# Side-chain substitutions in a minibinder against a Paenibacillus sigma factor

A protein surface that mixes greasy, polar and charged side chains poses a compound problem: a binder must cover the hydrocarbon without stranding a charge or a hydrogen-bonding group away from water. The largely helical site studied here, on a Paenibacillus sigma factor (possibly a single domain of it), was such a surface. Every structure and outcome below came from computational prediction, and none from a laboratory measurement.

Target sequence: MDVTKEVKRAQKGSRQAFERLIQANKVVMYQVAKTILKRDADCEDAIQEAIIRSFEKIQTLREATYFKTWLLRILINECNQNFPKMTLDRTIKVLTDVIEENRTELFHVITVNPEITMACQ

Starting binder: SEEKIDEIDKKIAEIMEKVDKKSGEDLIKYAKESIEEFIEFVDDLPDEVKQMYIMMLLVFMILELLEEE

The two are predicted to dock like this:
Amino acid sequence: MDVTKEVKRAQKGSRQAFERLIQANKVVMYQVAKTILKRDADCEDAIQEAIIRSFEKIQTLREATYFKTWLLRILINECNQNFPKMTLDRTIKVLTDVIEENRTELFHVITVNPEITMACQ
Amino acid sequence: SEEKIDEIDKKIAEIMEKVDKKSGEDLIKYAKESIEEFIEFVDDLPDEVKQMYIMMLLVFMILELLEEE
């Protein structure tokens, strides 16, 4: 898939181009939502809202090559709007579990940073 | 503000492209340095927006670390 070409087609009103862009990213959208949210139903709701929001905002995407990052930013924002405290708590728990096994240096950077720790409180 | 948002999206994508190419100790060192640098990069944003971008980077790194290749 040529992401730049599909984004430009979607910006010109092609619903089929937009749907192809979403379909290509659905797996990673579920992975991101599951990292943040606890319940599958909440993940599905956040993804559906992110798709609607992305369709409304695709005209604002200036750099087509960053579509995936732009889309996932919208998704994370939808997760945060509905579950701000739970989103951070769950992300820290997943990070703690991953870091405890293998990655002490990364845990240190995350846990000593005041922007991250204040958000959890 | 729209130009800053585009720069942040670009920065995250560049970090993650490099993370995808690294493994082992090199990956951990780069991830640590990239998180520290990114926090400084977004320091001038309102707290809510800054926290959202920091969370976005952390989530992407968790996904990469879980894939471990």
């Amino acid at each position: 898939m040529d992401v730049t070409k599909e984004v430009k087609r979607a910006q010109k009103g092609s619903r089929q181009a937009f749907e192809r862009l979403i379909q290509a990213n659905k797996v990673v959208m579920y992975q991101v939502a599951k990292t943040i949210l606890k319940r599958d139903a909440d993940c599905e709701d956040a993804i559906q809202e992110a798709i609607i929001r992305s369709f409304e905002k695709i005209q604002t995407l200036r750099e087509a090559t960053y579509f995936k990052t732009w889309l996932l930013r919208i998704l994370i924002n939808e997760c945060n709007q509905n579950f701000p405290k739970m989103t951070l708590d769950r992300t820290i728990k997943v990070l703690t579990d991953v870091i405890e096994e293998n990655r002490t240096e990364l845990f240190h950077v995350i846990t000593v940073n005041p922007e991250i720790t204040m958000a959890c409180q | 503000s729209e130009e800053k948002i585009d720069e942040i999206d670009k920065k995250i994508a560049e970090i993650m492209e490099k993370v995808d190419k690294k493994s082992g100790e090199d990956l951990i060192k780069y991830a640590k340095e990239s998180i520290e640098e990114f926090i400084e990069f977004v320091d001038d944003l309102p707290d809510e927006v800054k926290q959202m971008y920091i969370m976005m980077l952390l989530v992407f790194m968790i996904l990469e670390l879980l894939e471990e290749e």

The starting design, a 69-residue helical minibinder, could not be placed reliably on the target. A script chose the substitutions, and each mutant was compared with its parent, the best design up to that point.

## I62P

The I62P mutant ranked lower in the prediction than the starting design, which remained the parent. Neither had a dependable binding mode, so contacts could not explain the difference. Proline lacks a backbone amide hydrogen and may have distorted the binder's third helix.

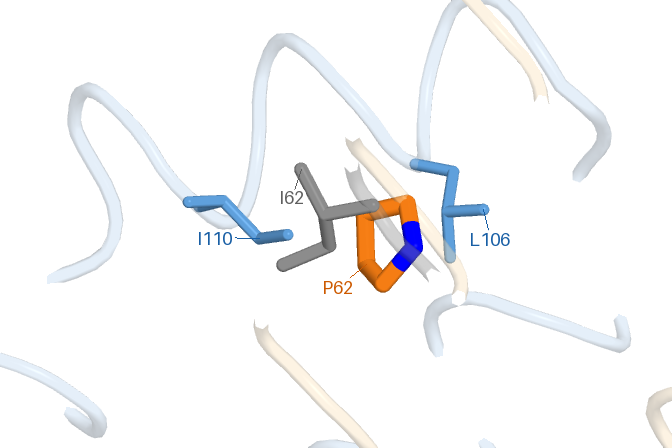
The I62P substitution near target Leu106 and Ile110, with the old binder laid onto the new pose; in close-ups the old side chain is gray, the new one orange and target residues blue. Only one of the repeated predictions is pictured each time, with dashes for its possible hydrogen bonds; the text follows the consensus of the predictions, so the two can differ.

## K32A + I39M + M55Q + E69Q

With K32A + I39M + M55Q + E69Q, computed binding went up sharply, and this mutant became the parent. A defined interface appeared. From the binder's second helix, Ala32 lay against target Glu105 and Leu106, and Met39 against target Glu115 and Ile116. Binder Gln55, in the third helix, hydrogen-bonded to target Asn80, Thr91 and the Thr87 backbone while touching Leu88. The binder's terminal Gln69 bonded to the backbone of target Val98. No one substitution could be credited.

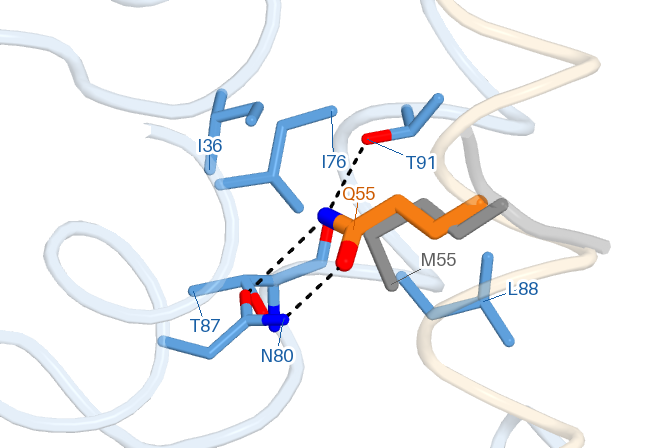
M55Q among target Ile36, Asn80, Thr87, Leu88 and Thr91.

## D6Q

D6Q gave a far better predicted binder and was carried forward. In the binder's first helix, Asp6 had formed a salt bridge with target Arg62. Gln6 instead hydrogen-bonded to the backbone of target Thr60 and Arg62 and packed against Leu61, Arg62 and Trp70. A longer, neutral side chain that can both donate and accept hydrogen bonds probably suited this exposed backbone. Binder Glu3 took over the salt bridge, while binder Gln69 lost its hydrogen bond.

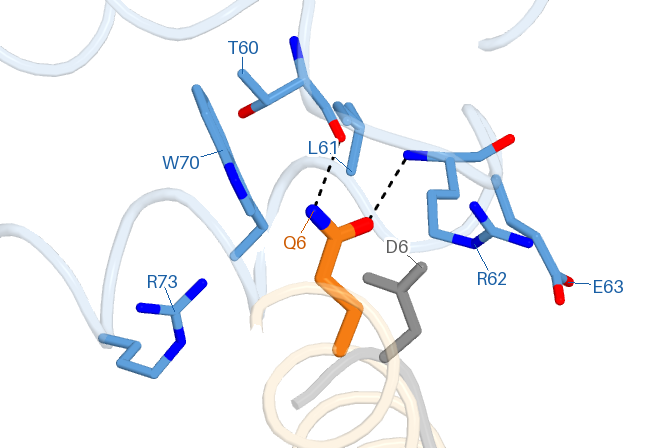
D6Q beside target Thr60, Leu61, Arg62 and Trp70.

## Q6I + K10W + Q55S + V59H

The combination Q6I + K10W + Q55S + V59H was computed to be strongly unfavorable and was discarded. No reliable binding mode remained. Isoleucine could not reproduce the backbone bonds of binder Gln6, and serine was probably too short to replace Gln55. Tryptophan added bulk where binder Lys10 had met target Tyr66, and histidine brought a polar ring to where Val59 had met target Val32 and Ile36. Any of these could have contributed.

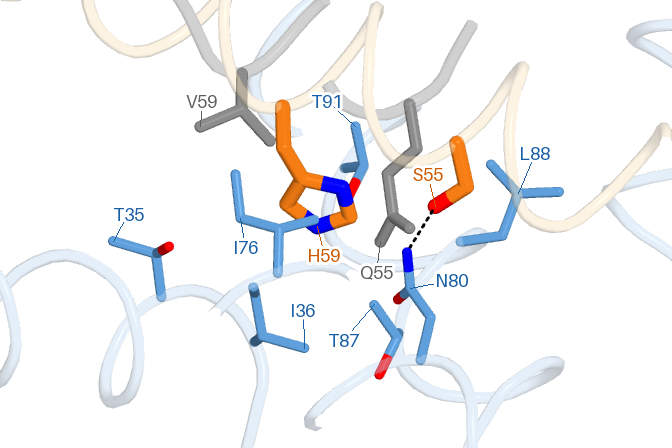
Q55S and V59H with target Thr35, Ile36, Asn80 and Thr91.

## E3D + I5L

E3D + I5L came out ahead in the prediction and became the parent. Both first-helix positions kept their partners: binder Asp3 paired with target Arg62, though without the packing of Glu3, and Leu5 lay against target Arg73 as Ile5 had. Binder Glu2 gained a salt bridge to that same Arg73, and binder Tyr53 a hydrogen bond. A small repositioning around this arginine may explain the gain, but the two substitutions were not separated.

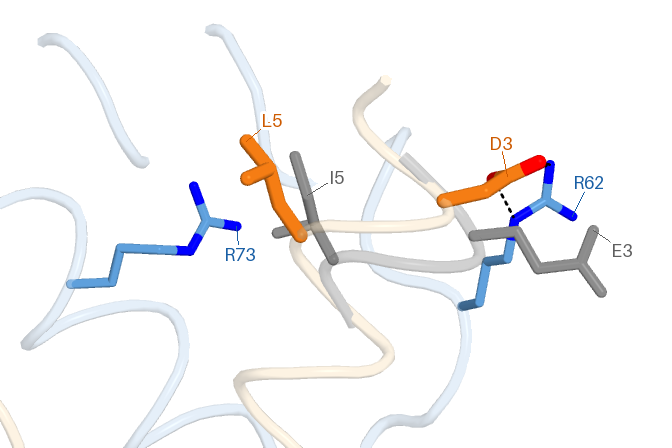
E3D and I5L with target Arg62 and Arg73.

## K10E + A13L + M56I + L63V

Computed binding fell steeply with K10E + A13L + M56I + L63V, and the parent was kept. Binder Glu10 hydrogen-bonded to target Tyr66, but the charge reversal removed the salt bridge to target Glu63. Binder Leu13 still met that tyrosine, Ile56 no longer reached target Thr69, and Val63 shifted from target Gln31 to Val28. Binder Glu2 and Leu5 also left target Arg73, and Gln6 lost a backbone bond, suggesting that the first helix had loosened.

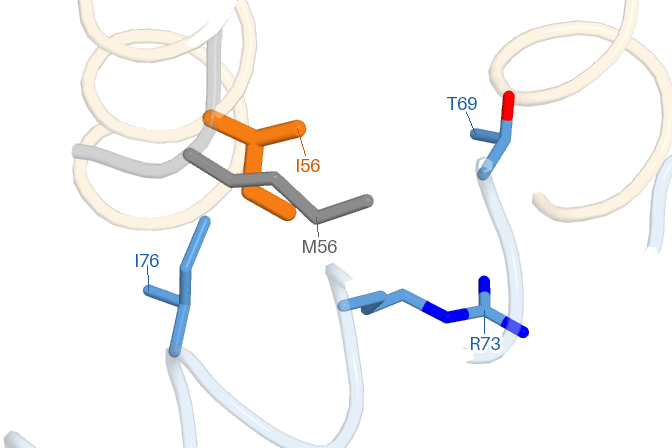
M56I against target Thr69, Arg73 and Ile76.

## I28L + E48D + Y53D + F60L

I28L + E48D + Y53D + F60L was a much poorer predicted binder and was dropped. It could not be placed with confidence. Binder Ile28 and Glu48 had made no lasting target contact, whereas Tyr53 had engaged target Arg73 and Phe60 had met target Leu72. Removing two aromatic rings from the third helix was a plausible cause, although effects on the binder's own fold could not be excluded.

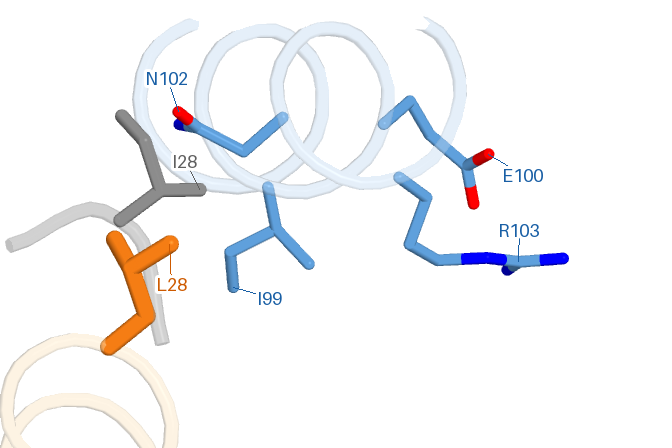
I28L near target Ile99, Glu100, Asn102 and Arg103.

## E48M + I54M + V59T + F60L

The prediction put E48M + I54M + V59T + F60L behind the parent, which stayed. Binder Met48 made no persistent contact, Met54 newly reached target Ile116, and Leu60 preserved the contact with target Leu72. Binder Thr59 kept target Val32 and Thr35 but lost Ile36, perhaps because a hydroxyl suited this greasy patch less than a methyl. Binder Gln51 and Leu58 also parted from target Leu88 and Leu95, respectively.

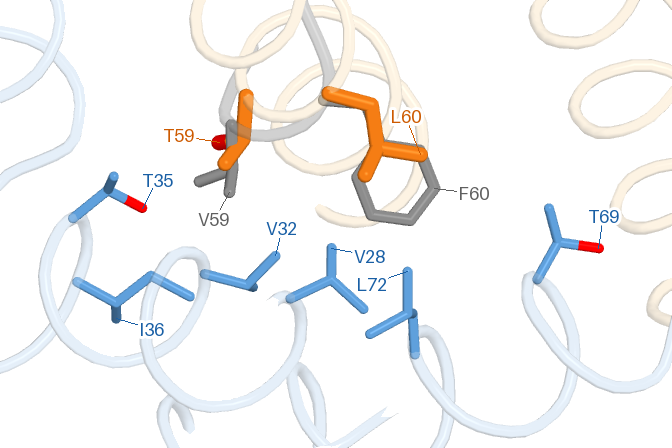
V59T and F60L with target Val32, Thr35, Ile36 and Leu72.

## E14Q + Y53F

E14Q + Y53F left computed binding essentially unchanged and was not adopted. Binder residue 14 only grazed target Tyr66, whether as acid or amide. Binder Phe53 gave up the hydrogen bond to target Arg73 but still packed against it, suggesting that the tyrosine's hydroxyl was dispensable.

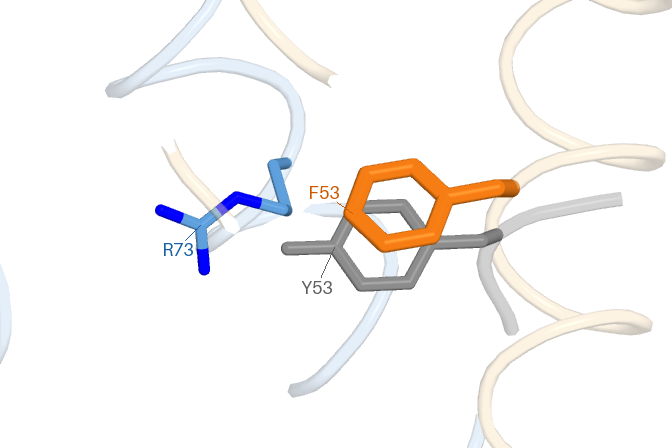
Y53F beside target Arg73.

## L5N + Q55E + V59T + L65A

The L5N + Q55E + V59T + L65A mutant ranked far lower in the prediction and was set aside. Binder Asn5 still touched target Arg73, and position 65 remained marginal. Binder Glu55 kept the bond to target Asn80 and added a salt bridge to Lys85, but lay against Ile36, where shielding a charge from water may have been costly. Binder Thr59 retained only target Val32. The binder also lost its Tyr53 hydrogen bond and the packing of Leu58 against target Leu95.

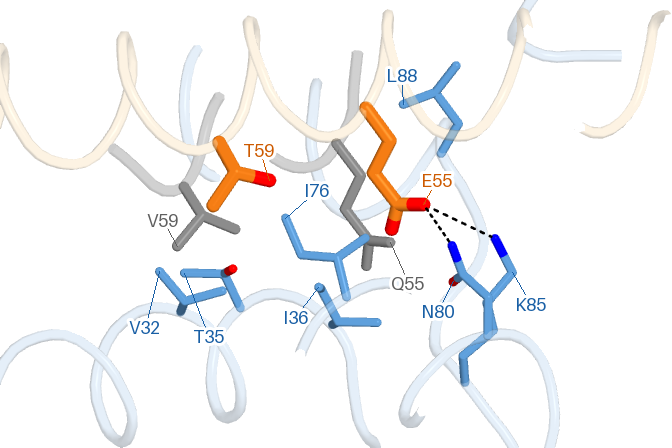
Q55E and V59T with target Val32, Ile36, Asn80 and Lys85.

## I28L + M56H

For I28L + M56H, computed binding dropped a long way, so the parent stood. Binder Leu28, in the second helix, merely brushed target Ile99, Thr104 and Leu106. Binder His56 kept the methionine's partners, target Thr69, Arg73 and Ile76, and added Leu72. The contacts showed no obvious defect, though a polar ring may have been ill suited to these surroundings.

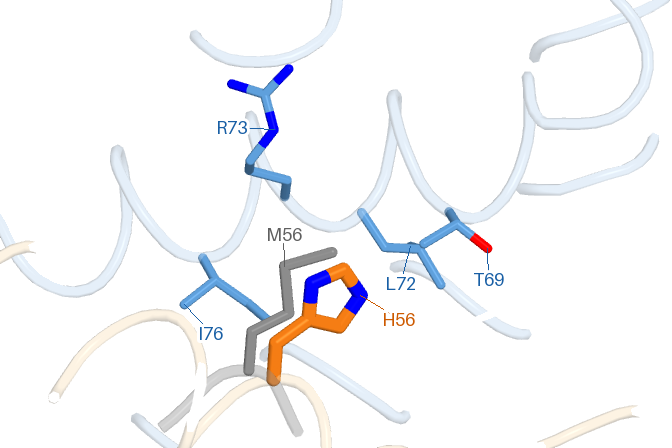
M56H among target Thr69, Leu72, Arg73 and Ile76.

## Q55M + L63I

Q55M + L63I was computed to be about neutral, and the parent was retained. Restoring binder Met55 exchanged the hydrogen bond to target Asn80 for packing against Ile36, Asn80, Thr87, Leu88 and Thr91. Binder Ile63 kept target Gln31 and added Val32. Packing apparently could replace the hydrogen bond, so Gln55 did not seem essential in this background.

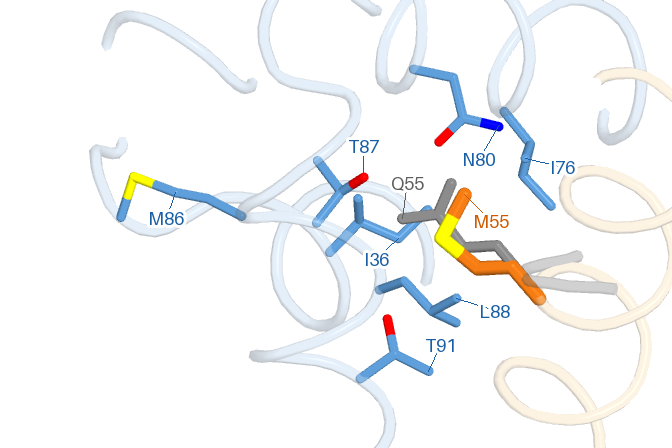
Q55M among target Ile36, Asn80, Thr87, Leu88 and Thr91.

## E14A + L65A

E14A + L65A was a poorer predicted binder and was not kept. Binder Glu14 and Leu65 had only skimmed target Tyr66 and Leu106, respectively. Ala14 made no lasting contact, and Ala65 lightly touched target Val98 and Thr104. Binder Gln51 lost target Leu88, but these small changes did not clearly explain the decline.

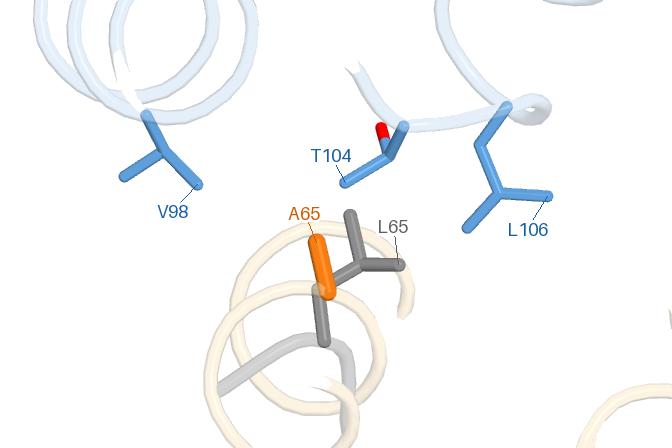
L65A near target Val98, Thr104 and Leu106.

## D9Y + K10Y

D9Y + K10Y came out far behind in the prediction and was discarded. The mutant had no well-defined placement. In the parent, binder Asp9 had paired with target Arg73, and binder Lys10 with target Glu63 while resting on Tyr66. Two bulky, neutral rings could supply neither salt bridge and may also have crowded the first helix.

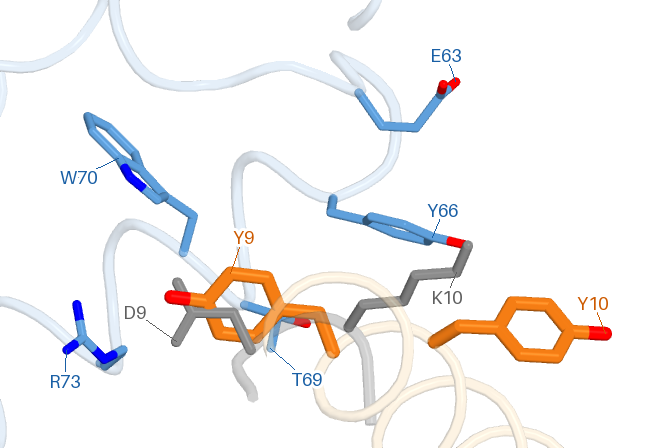
D9Y and K10Y near target Glu63, Tyr66 and Arg73.

## M56H

On its own, M56H was computed to be highly unfavorable, and the parent was kept. Binder His56 again touched target Leu72 in addition to Thr69, Arg73 and Ile76. This substitution was therefore sufficient for a large predicted loss without I28L. The pocket seemed to prefer flexible, nonpolar methionine to a rigid, polar ring, even one that touched more residues.

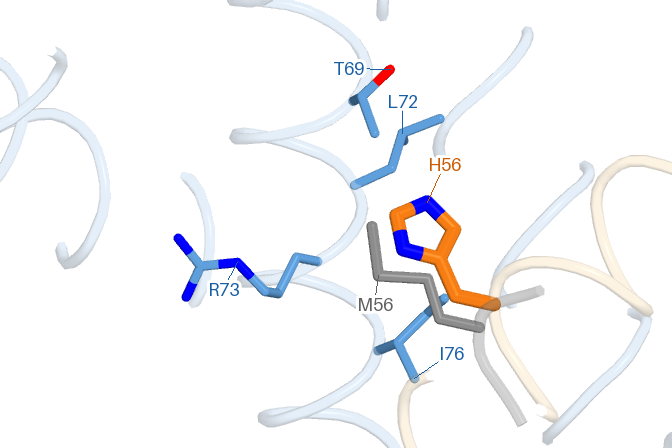
M56H alone, with target Thr69, Leu72, Arg73 and Ile76.

## D3T + I35H + M56E + L66Y

Computed binding went down drastically with D3T + I35H + M56E + L66Y, which was dropped. No dependable complex was obtained. Binder Thr3 lacked the charge to pair with target Arg62, and Glu56 put a carboxylate where methionine had met target Ile76, a likely penalty despite the nearby Arg73. Binder Ile35 and Leu66 had lacked steady target contacts, so their replacements may have acted through the fold.

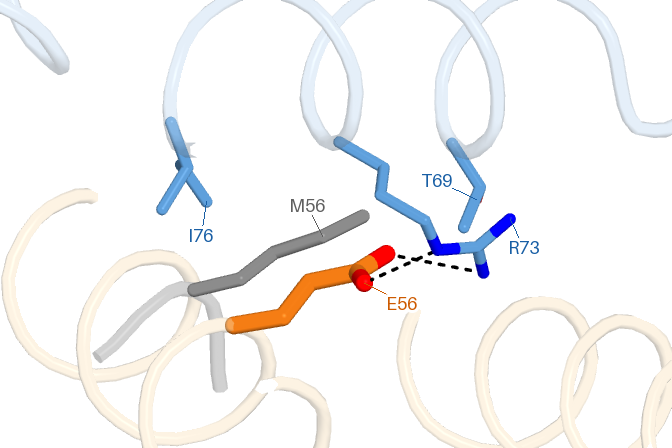
M56E near target Thr69, Arg73 and Ile76.

## E2R + V59M

E2R + V59M ranked much lower in the prediction and was not carried forward. It too lacked a reliable binding mode. Binder Arg2 put a positive charge where glutamate had paired with target Arg73, and Met59 may have been too long for the space valine had filled against target Val32, Thr35 and Ile36. Either could have been responsible.

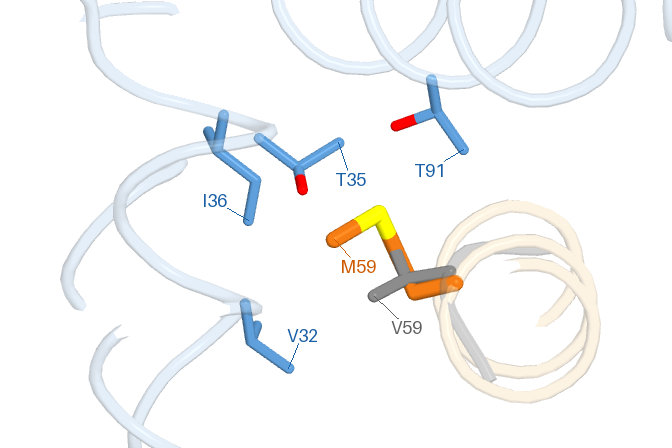
V59M near target Val32, Thr35, Ile36 and Thr91.

## The resulting design and the preferences of the site

The best design carried E3D + I5L + D6Q + K32A + I39M + M55Q + E69Q. It was a far better predicted binder than the starting design, with a confidently modelled interface formed by its first and third helices.

Best design: SEDKLQEIDKKIAEIMEKVDKKSGEDLIKYAAESIEEFMEFVDDLPDEVKQMYIQMLLVFMILELLEEQ

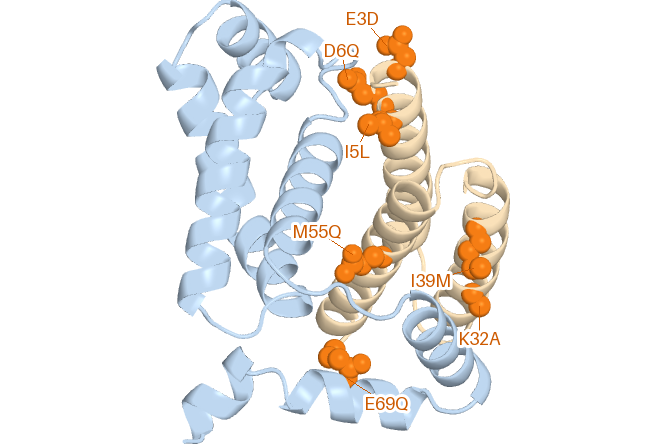
The whole final complex, with the target pale blue, the binder pale orange and side chains that differ from the start as orange spheres.

On the first helix, the predictions favored complementary charges: acids at binder positions 2 and 9 for target Arg73, an acid at 3 for target Arg62, and Lys10 for target Glu63. Binder Gln6, bonded to the backbone of target Thr60 and Arg62, was the one gain traced to a single substitution. Binder Leu5, Ile12 and Ala13 added packing against target Arg73, Thr69 and Tyr66, respectively.

On the third helix, they favored mostly nonpolar side chains: binder Met56 against target Thr69, Arg73 and Ile76, and compact Val59 against target Val32, Thr35 and Ile36, flanked by binder Met52, Leu58 and Phe60. Binder position 53 accepted tyrosine or phenylalanine, 55 glutamine or methionine, and 63 leucine or isoleucine.

The clearest substitution to avoid was histidine at binder position 56. Other replacements at 56 and 59, serine or glutamate at 55, and loss or reversal of the first-helix charges in salt bridges with the target at 2, 3, 9 and 10 also accompanied poorer predictions, although always alongside other substitutions.